Edits to a minibinder against an Ophiocordyceps chromo domain-containing protein

The target is a chromo domain-containing protein from Ophiocordyceps, possibly a single domain of it: MSATAVAPVSPVSDSQAMDEEFSSFSRFVNHRWAGTSIEIQVLWKDGDVTWEPEANLHADALDTLLGYWAGRGGRPSNPQAPDMYDIFAIRKHSRDRRRLMVEWVGYDPKEASWIRRAVIEDTAPQLVEEYWKRVSVCLKGT

The starting binder has 63 residues: MTLRERLEEVLRSGDLAAFPSSELAEEIRGAEDEGERESLRRIREEVLAANARRLASRRIRLQ

The two are predicted to dock like this:
Amino acid sequence: MSATAVAPVSPVSDSQAMDEEFSSFSRFVNHRWAGTSIEIQVLWKDGDVTWEPEANLHADALDTLLGYWAGRGGRPSNPQAPDMYDIFAIRKHSRDRRRLMVEWVGYDPKEASWIRRAVIEDTAPQLVEEYWKRVSVCLKGT
Amino acid sequence: MTLRERLEEVLRSGDLAAFPSSELAEEIRGAEDEGERESLRRIREEVLAANARRLASRRIRLQ
């Protein structure tokens, strides 16, 4: 297994690891700021070590990500923008459609917050537009 | 809706809440056609990378 000598995403060292991986990683090792986002250093079961975007791990390996942060005393704040948070997803809306329940990257879904729709539309209008499109399709039953 | 169609919808919408991580892992592992397996892996990576690139536009200041 020569995977430890190669850092990049596409290790071709072992197709066997690809076949086993419902959960192909062994553990999260470290983290770093990559601009305004967090990357997590992942040790894969085949021995490869790569840096992966936090949002991807939130989608793929949420329990492990939450455990990693818990073990480090919580998700770190960006010292350049300590009051900024990353939107992972809009989960649902209020009855009057004026608030959206927002899940945060790197935080437990139970910590999702109701945020006024207008505030999210100012910041992430495309995310809000796509949310309502999806709701509309579901209501039509297509 | 096929798994590929769901992935393409997540790619277009940017909403990872609909990302079918468990179902996708099972489908890729069980795919009989090597081309299909590779295609599913590629679109999965494309979806996740696209959403990671959108992260700065999806930040919000909380008080």
């Amino acid at each position: 297994m020569s995977a430890t000598a190669v850092a990049p995403v596409s290790p071709v060292s072992d197709s066997q690891a690809m076949d086993e991986e419902f959960s192909s990683f062994s553990r999260f090792v470290n983290h770093r700021w990559a601009g305004t986002s967090i990357e997590i250093q992942v040790l894969w079961k085949d021995g490869d070590v790569t840096w992966e975007p936090e949002a991807n791990l939130h989608a793929d390996a949420l329990d492990t990500l939450l455990g990693y942060w818990a073990g480090r005393g919580g998700r770190p704040s960006n010292p350049q923008a300590p009051d900024m948070y990353d939107i992972f997803a809009i989960r649902k809306h209020s009855r009057d459609r004026r608030r959206l329940m927002v899940e945060w990257v790197g935080y437990d879904p139970k910590e999702a917050s109701w945020i006024r729709r207008a505030v999210i539309e100012d910041t992430a209008p495309q995310l809000v537009e796509e949310y309502w499109k999806r709701v509309s399709v579901c209501l039509k039953g297509t | 809706m096929t798994l590929r169609e769901r992935l393409e919808e997540v790619l277009r919408s940017g909403d990872l809440a609909a990302f079918p991580s468990s179902e996708l892992a099972e489908e890729i592992r069980g795919a009989e056609d090597e081309g299909e397996r590779e295609s599913l892996r590629r679109i999965r990576e494309e979806v996740l990378a696209a959403n990671a690139r959108r992260l700065a536009s999806r930040r919000i200041r909380l008080q």

The site spans strands, helices and loops of the target. It includes aromatic residues such as F25, W44, F88 and W104 and acidic ones such as D46, D48, D60, D83 and D86. All structures here are computed, and every statement about binding comes from a prediction, not an experiment. Edited positions always belong to the binder. Each step edits the reference, meaning the best design so far, and is compared with it. The first reference is the starting binder, which has no reliable placement on the target.

Step 1. E26R reverses a charge in the binder's second helix, where the glutamate has no assignable contacts. The change is predicted to be neutral for binding. The binder still lacks a reliable placement, and the edit is not kept.

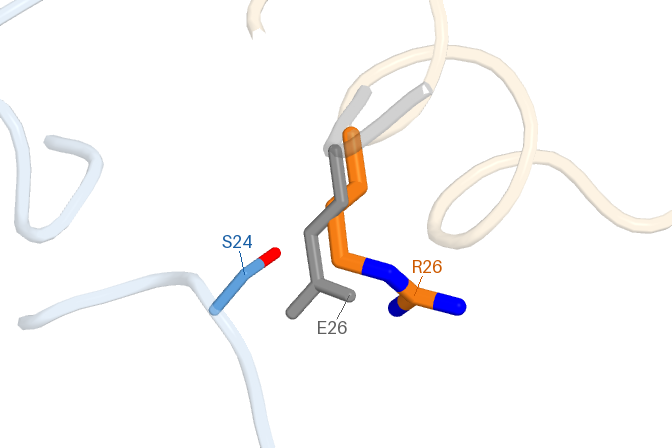
The E26R edit near target S24, with the old binder laid onto the new pose; in close-ups the old side chain is gray, the new one orange and target residues blue. The close-ups each come from a single predicted structure, whose polar contacts are dashed; only those that persist from model to model count as bonds in the text.

Step 2. A17Q replaces a loop alanine, also without known contacts, with a longer polar residue. For this variant, we'd expect binding on par with the reference's. No dependable pose emerges, and the alanine stays.

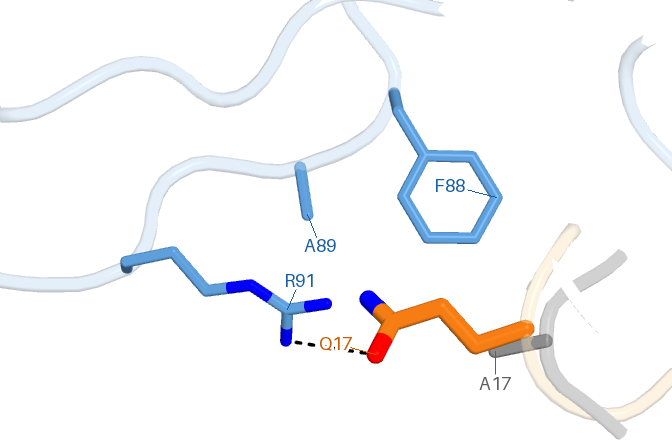
The A17Q edit with target F88, A89 and R91, the old binder laid onto the new pose.

Step 3. L48V shortens a side chain in the third helix, while I60L and R61G alter the binder's strand. None of the old residues has a known partner. The binder with these edits should bind less avidly than the reference, and they are dropped. Valine is less suited to a helix than leucine, and glycine tends to loosen a strand, but without a pose the cause remains open.

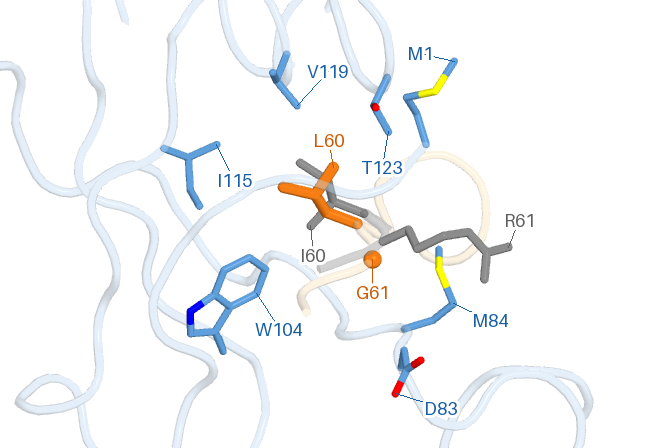
The I60L and R61G edits with target residues including D83, M84 and W104.

Step 4. L55E puts a negative charge in place of a third-helix leucine whose contacts are undefined. It yields a looser binder in the prediction and is discarded. The variant has no trustworthy pose either, though a carboxylate may be unwelcome at so acidic a site.

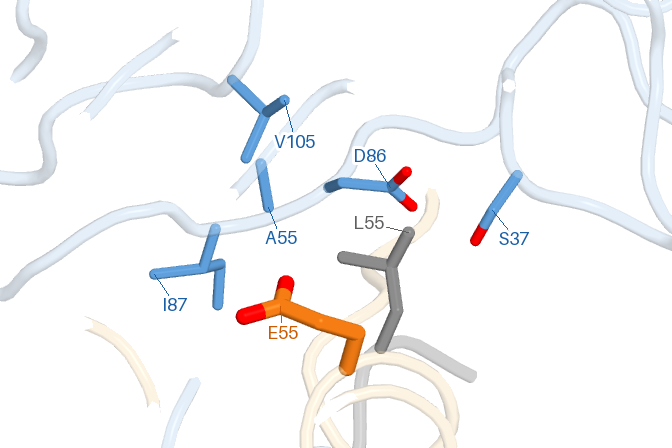
The L55E edit with target residues including A55, D86 and I87.

Step 5. R58E reverses a charge late in the third helix, again with no contacts to go on. The change is predicted to hurt binding and is not kept. The binder remains unplaced, so no particular interaction explains the loss.

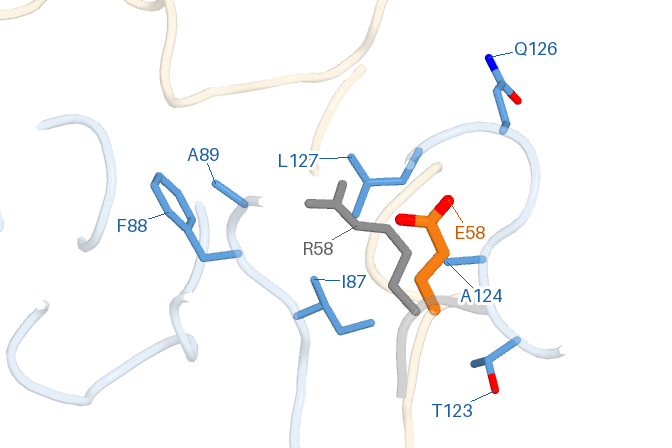
The R58E edit with target residues including I87, F88 and L127.

Step 6. S22I exchanges a small polar residue in the second helix, with no known partner, for a branched hydrophobic one. We'd expect this variant to bind more strongly than the reference. A credible pose now appears, with I22 against target F25, W44, L57 and D60 and its backbone hydrogen-bonded to D60. Isoleucine probably anchors the helix by covering a hydrophobic patch that serine cannot. This design becomes the reference.

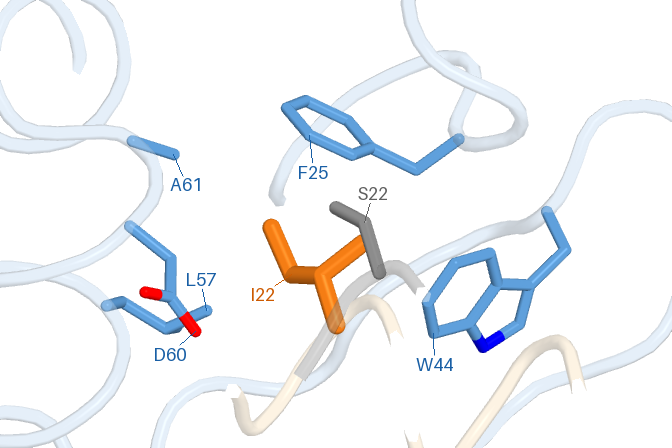
The S22I edit with target F25, W44, L57, D60 and A61, the old binder laid onto the new pose.

Step 7. A25H enlarges a second-helix alanine that rests on target W44. The binder with A25H should bind about as avidly as the reference. Histidine rests on the same tryptophan. Binder R58 and R61 gain contacts, but binder S21, I22 and R29 each lose one, and these shifts may cancel. The reference is unchanged.

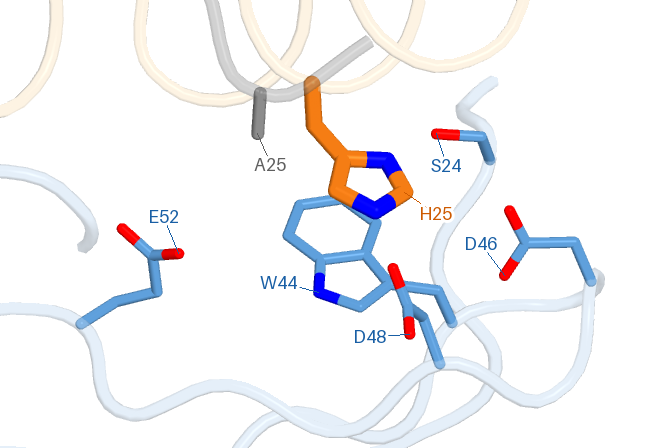
The A25H edit with target residues including W44, D46 and D48.

Step 8. R54A truncates a third-helix arginine that only grazes target Q126. The prediction is a binder equivalent to the reference. Alanine makes no persistent contact, which suggests that the arginine contributes little to the interface. The edit is not adopted.

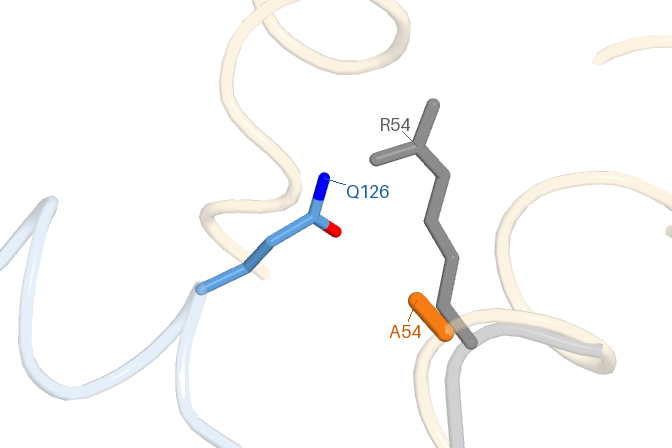
The R54A edit with target Q126.

Step 9. E26R, R29Q and I60V are made together. Binder E26 hydrogen-bonds to target S24, and R29 lies on target W44 and forms a salt bridge with D46. Binder I60 pairs its backbone with target Y85 and packs against I87, W104 and V119. The combination is predicted to hurt binding. R26 finds a salt bridge with target E21, and V60 keeps the backbone pairing while trading target V119 for I120, but Q29 merely touches D46. Losing that charge pair is a plausible cause, although the three effects cannot be separated. None of the edits is kept.

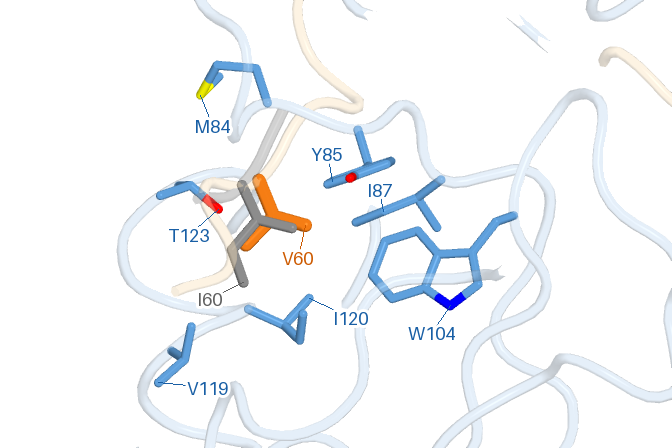
The I60V edit with target residues including Y85, I87, W104 and I120.

Step 10. R59I replaces a strand arginine that lies against target T36 and forms a salt bridge with D86. For this variant, we'd expect weaker binding than the reference's. The pose is no longer reliable. Isoleucine suits a strand but cannot pair with aspartate, so the charge pair probably helps hold the binder in place. R59 is retained.

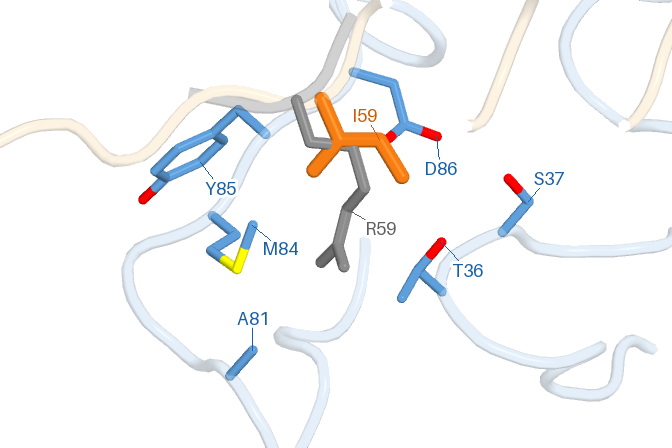
The R59I edit with target residues including T36, M84 and D86.

Step 11. L55R introduces a positive charge where the leucine sits against target A55 and D86. The binder with L55R should bind less avidly than the reference, and it loses its defined placement. Despite the nearby aspartate, arginine fails here, as glutamate did in step 4. The position seems to need leucine's compact nonpolar packing, and L55 stays.

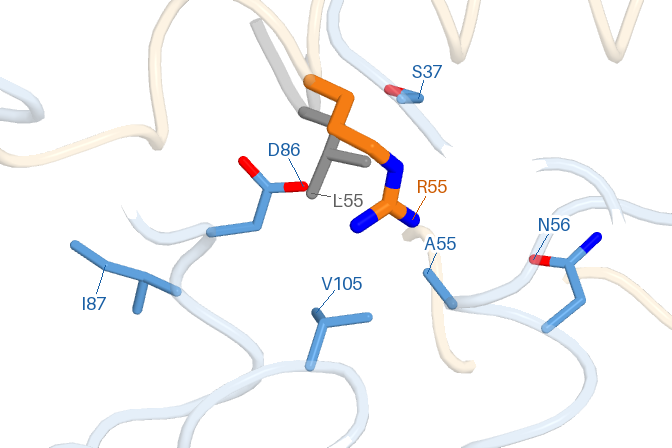
The L55R edit with target residues including A55, N56 and D86.

Step 12. R29E reverses the charge of the arginine that lies on target W44 and pairs with D46. It yields a far looser binder in the prediction, with no dependable pose. The edit probably turns attraction into repulsion beside target D46 and D48, and it is rejected.

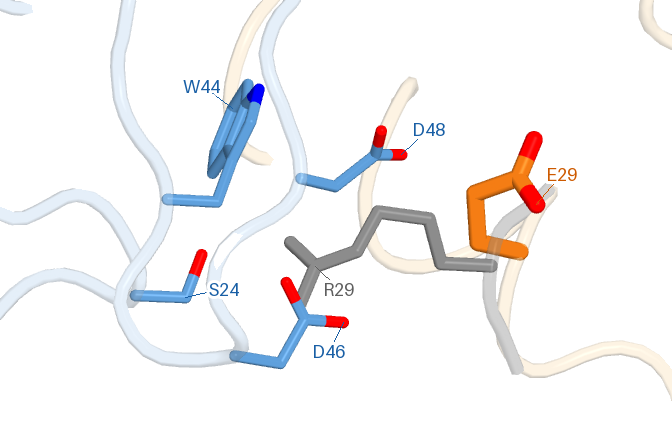
The R29E edit with target S24, W44, D46 and D48, the variant laid onto the earlier design's pose.

Step 13. A25H and E26R are combined with N51E in the third helix. In the reference, A25 touches target W44, E26 hydrogen-bonds to target S24, and N51 hydrogen-bonds to target N56. Together the edits are predicted to help binding. H25 packs against target W44 and D48 and hydrogen-bonds to D46, R26 only brushes S24, and E51 keeps the bond to N56. Binder R29 leaves the tryptophan and now pairs with both D46 and D48. A better match to these aspartates may explain the gain. However, A25H and E26R were each neutral alone in earlier designs and N51E is untested alone, so no single edit earns the credit. All three enter the new reference.

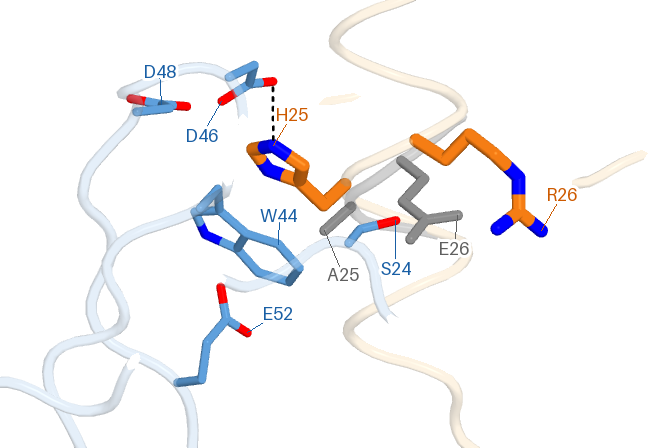
The A25H and E26R edits with target S24, W44, D46, D48 and E52.

Step 14. S13G, H25F and R29E are applied together. Binder S13, in the first helix, has only glancing contact with target E130. H25 touches target W44 and D48 and bonds to D46, and R29 pairs with both aspartates. We'd expect this variant to bind more weakly than the reference. G13 has no lasting contact, F25 shifts to target D48 and T50 without a hydrogen bond, and E29 sits close to the like-charged D46. That repulsion agrees with step 12, though the other edits may contribute. The set is dropped.

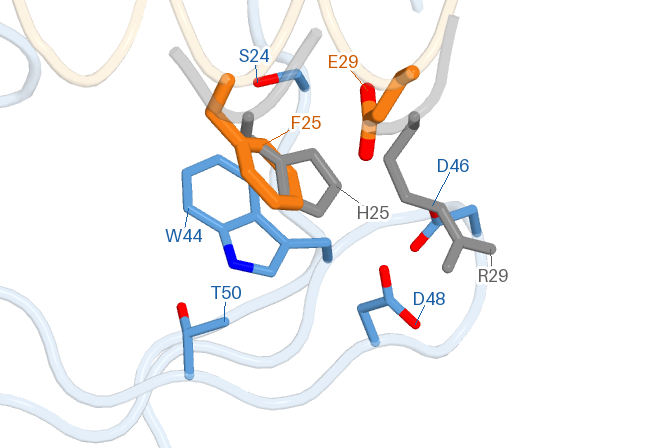
The H25F and R29E edits with target residues including D46, D48 and T50.

Step 15. R29L, R61Q and L62Y alter the second helix, the strand and the loop after it. R29 pairs with target D46 and D48, while R61 forms a salt bridge with target D83 and a backbone bond with A3. L62 packs against target A7, Y85 and W104 and bonds to the D83 backbone. This binder should bind less avidly than the reference. L29 and Q61 still touch target aspartates but form no salt bridges, and Y62 keeps the backbone bond and aromatic partners while trading target A7 for I115. The lost charge pairs are the likeliest cause, leaving the tyrosine's own effect unknown. The edits are discarded.

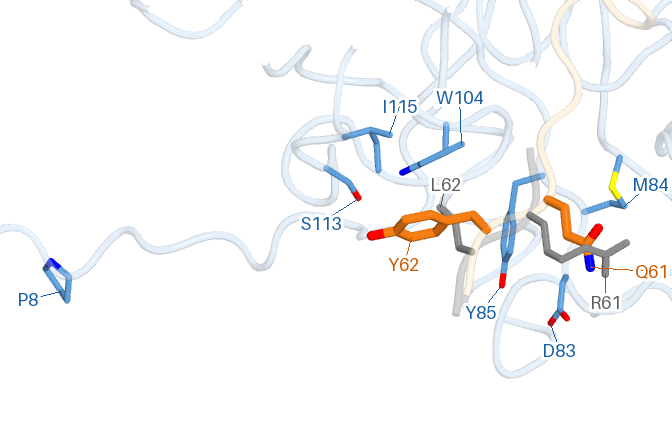
The R61Q and L62Y edits with target residues including D83, Y85, W104 and I115.

Step 16. I22L moves the branch point of a side chain that contacts target F25, W44 and D60. It yields a looser binder in the prediction. Leucine keeps the same partners and the backbone bond to D60, and only the hydrogen bond from binder S21 to target N56 disappears. The contacts explain little, though isoleucine's shape may fit better. I22 is retained.

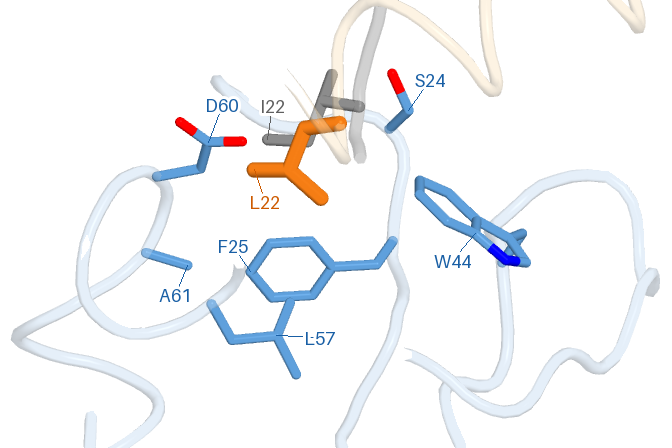
The I22L edit with target residues including F25, W44 and D60.

Step 17. R29Y substitutes an aromatic ring for the arginine that bridges target D46 and D48. The change is predicted to hurt binding. Tyrosine lies against D46 but forms no salt bridge, and binder R44 loses its hydrogen bond to the backbone of target W51. Bulk apparently cannot stand in for positive charge here, and the arginine stays.

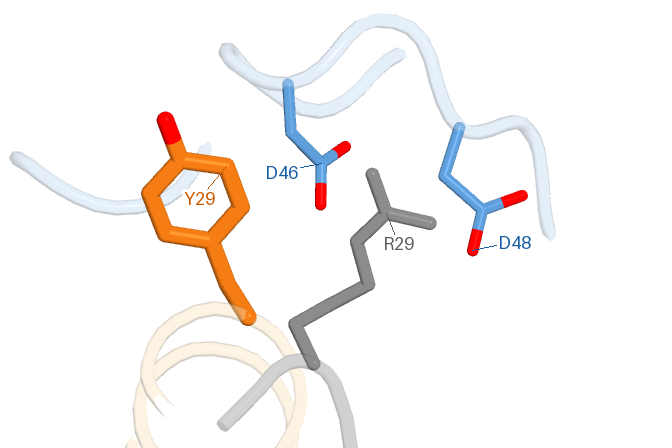
The R29Y edit with target D46 and D48.

Step 18. E8R reverses the charge of a first-helix glutamate that has no persistent contact with the target. For this variant, we'd expect binding to be far stronger than the reference's. The arginine makes no lasting contact either. Elsewhere, binder L16 settles on target F88 and I60 reaches target T123, while binder S21 exchanges its earlier hydrogen bonds for a different one to target D60. These shifts do not clearly account for so large a gain. Longer-range attraction to the acidic site, or an effect on the binder's own fold, may be responsible. The edit is kept.

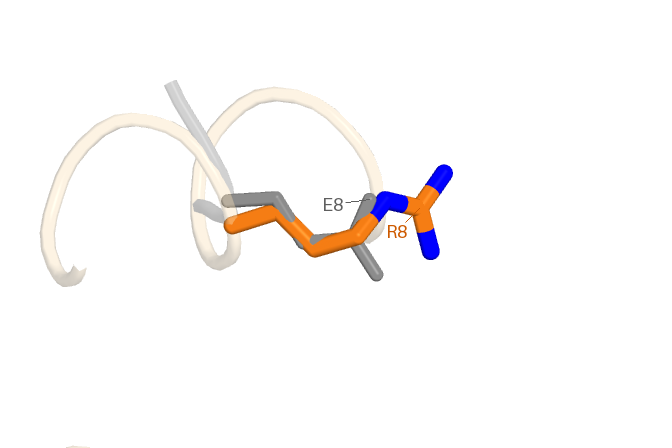
The E8R edit, with no target residue close enough to be drawn.

The best design is that of step 18, which carries E8R, S22I, A25H, E26R and N51E and is predicted to bind far better than the start: MTLRERLREVLRSGDLAAFPSIELHREIRGAEDEGERESLRRIREEVLAAEARRLASRRIRLQ

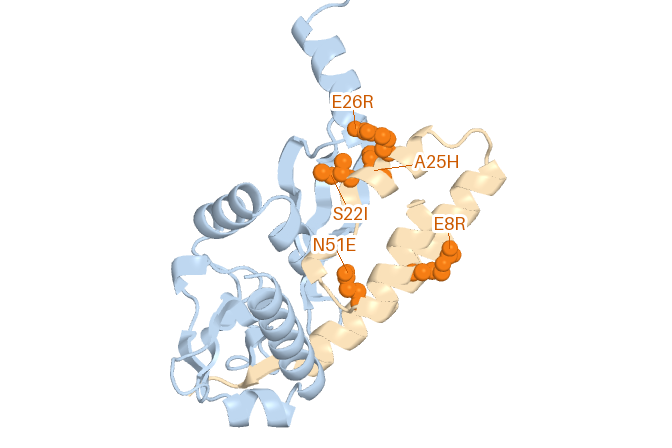
The final complex, with the target pale blue, the binder pale orange and side chains that differ from the start as orange spheres.

The predictions favor a binder that combines hydrophobic anchors with positive charges facing the target's aspartates. In the second helix, position 22 favors isoleucine over serine or leucine, set against target F25. Position 29 favors arginine, paired with target D46 and D48, since every variant that replaces it is predicted to bind less well. Beside it, H25 rests on target W44 and hydrogen-bonds to D48 in the final model, although its benefit appears only in combination.

At the other end of the interface, binder R58, I60 and L62 make backbone hydrogen bonds with target I87, Y85 and D83, respectively. The nonpolar side chains of I60 and L62 pack against target W104, while binder R59 and R61 form salt bridges with target D86 and D83. Single edits support arginine at 58 and 59 and leucine at 55, whereas positions 60 to 62 are tested only in groups. Away from direct contact, position 8 strongly favors arginine over glutamate, and position 54 tolerates alanine.

The predictions argue against glutamate at 29 or 58, either charge at 55, and uncharged replacements for the arginines at 29 and 59. They do not reward positive charge everywhere, but favor it where it meets a target carboxylate without displacing nonpolar packing, and at position 8 for reasons the contacts leave open.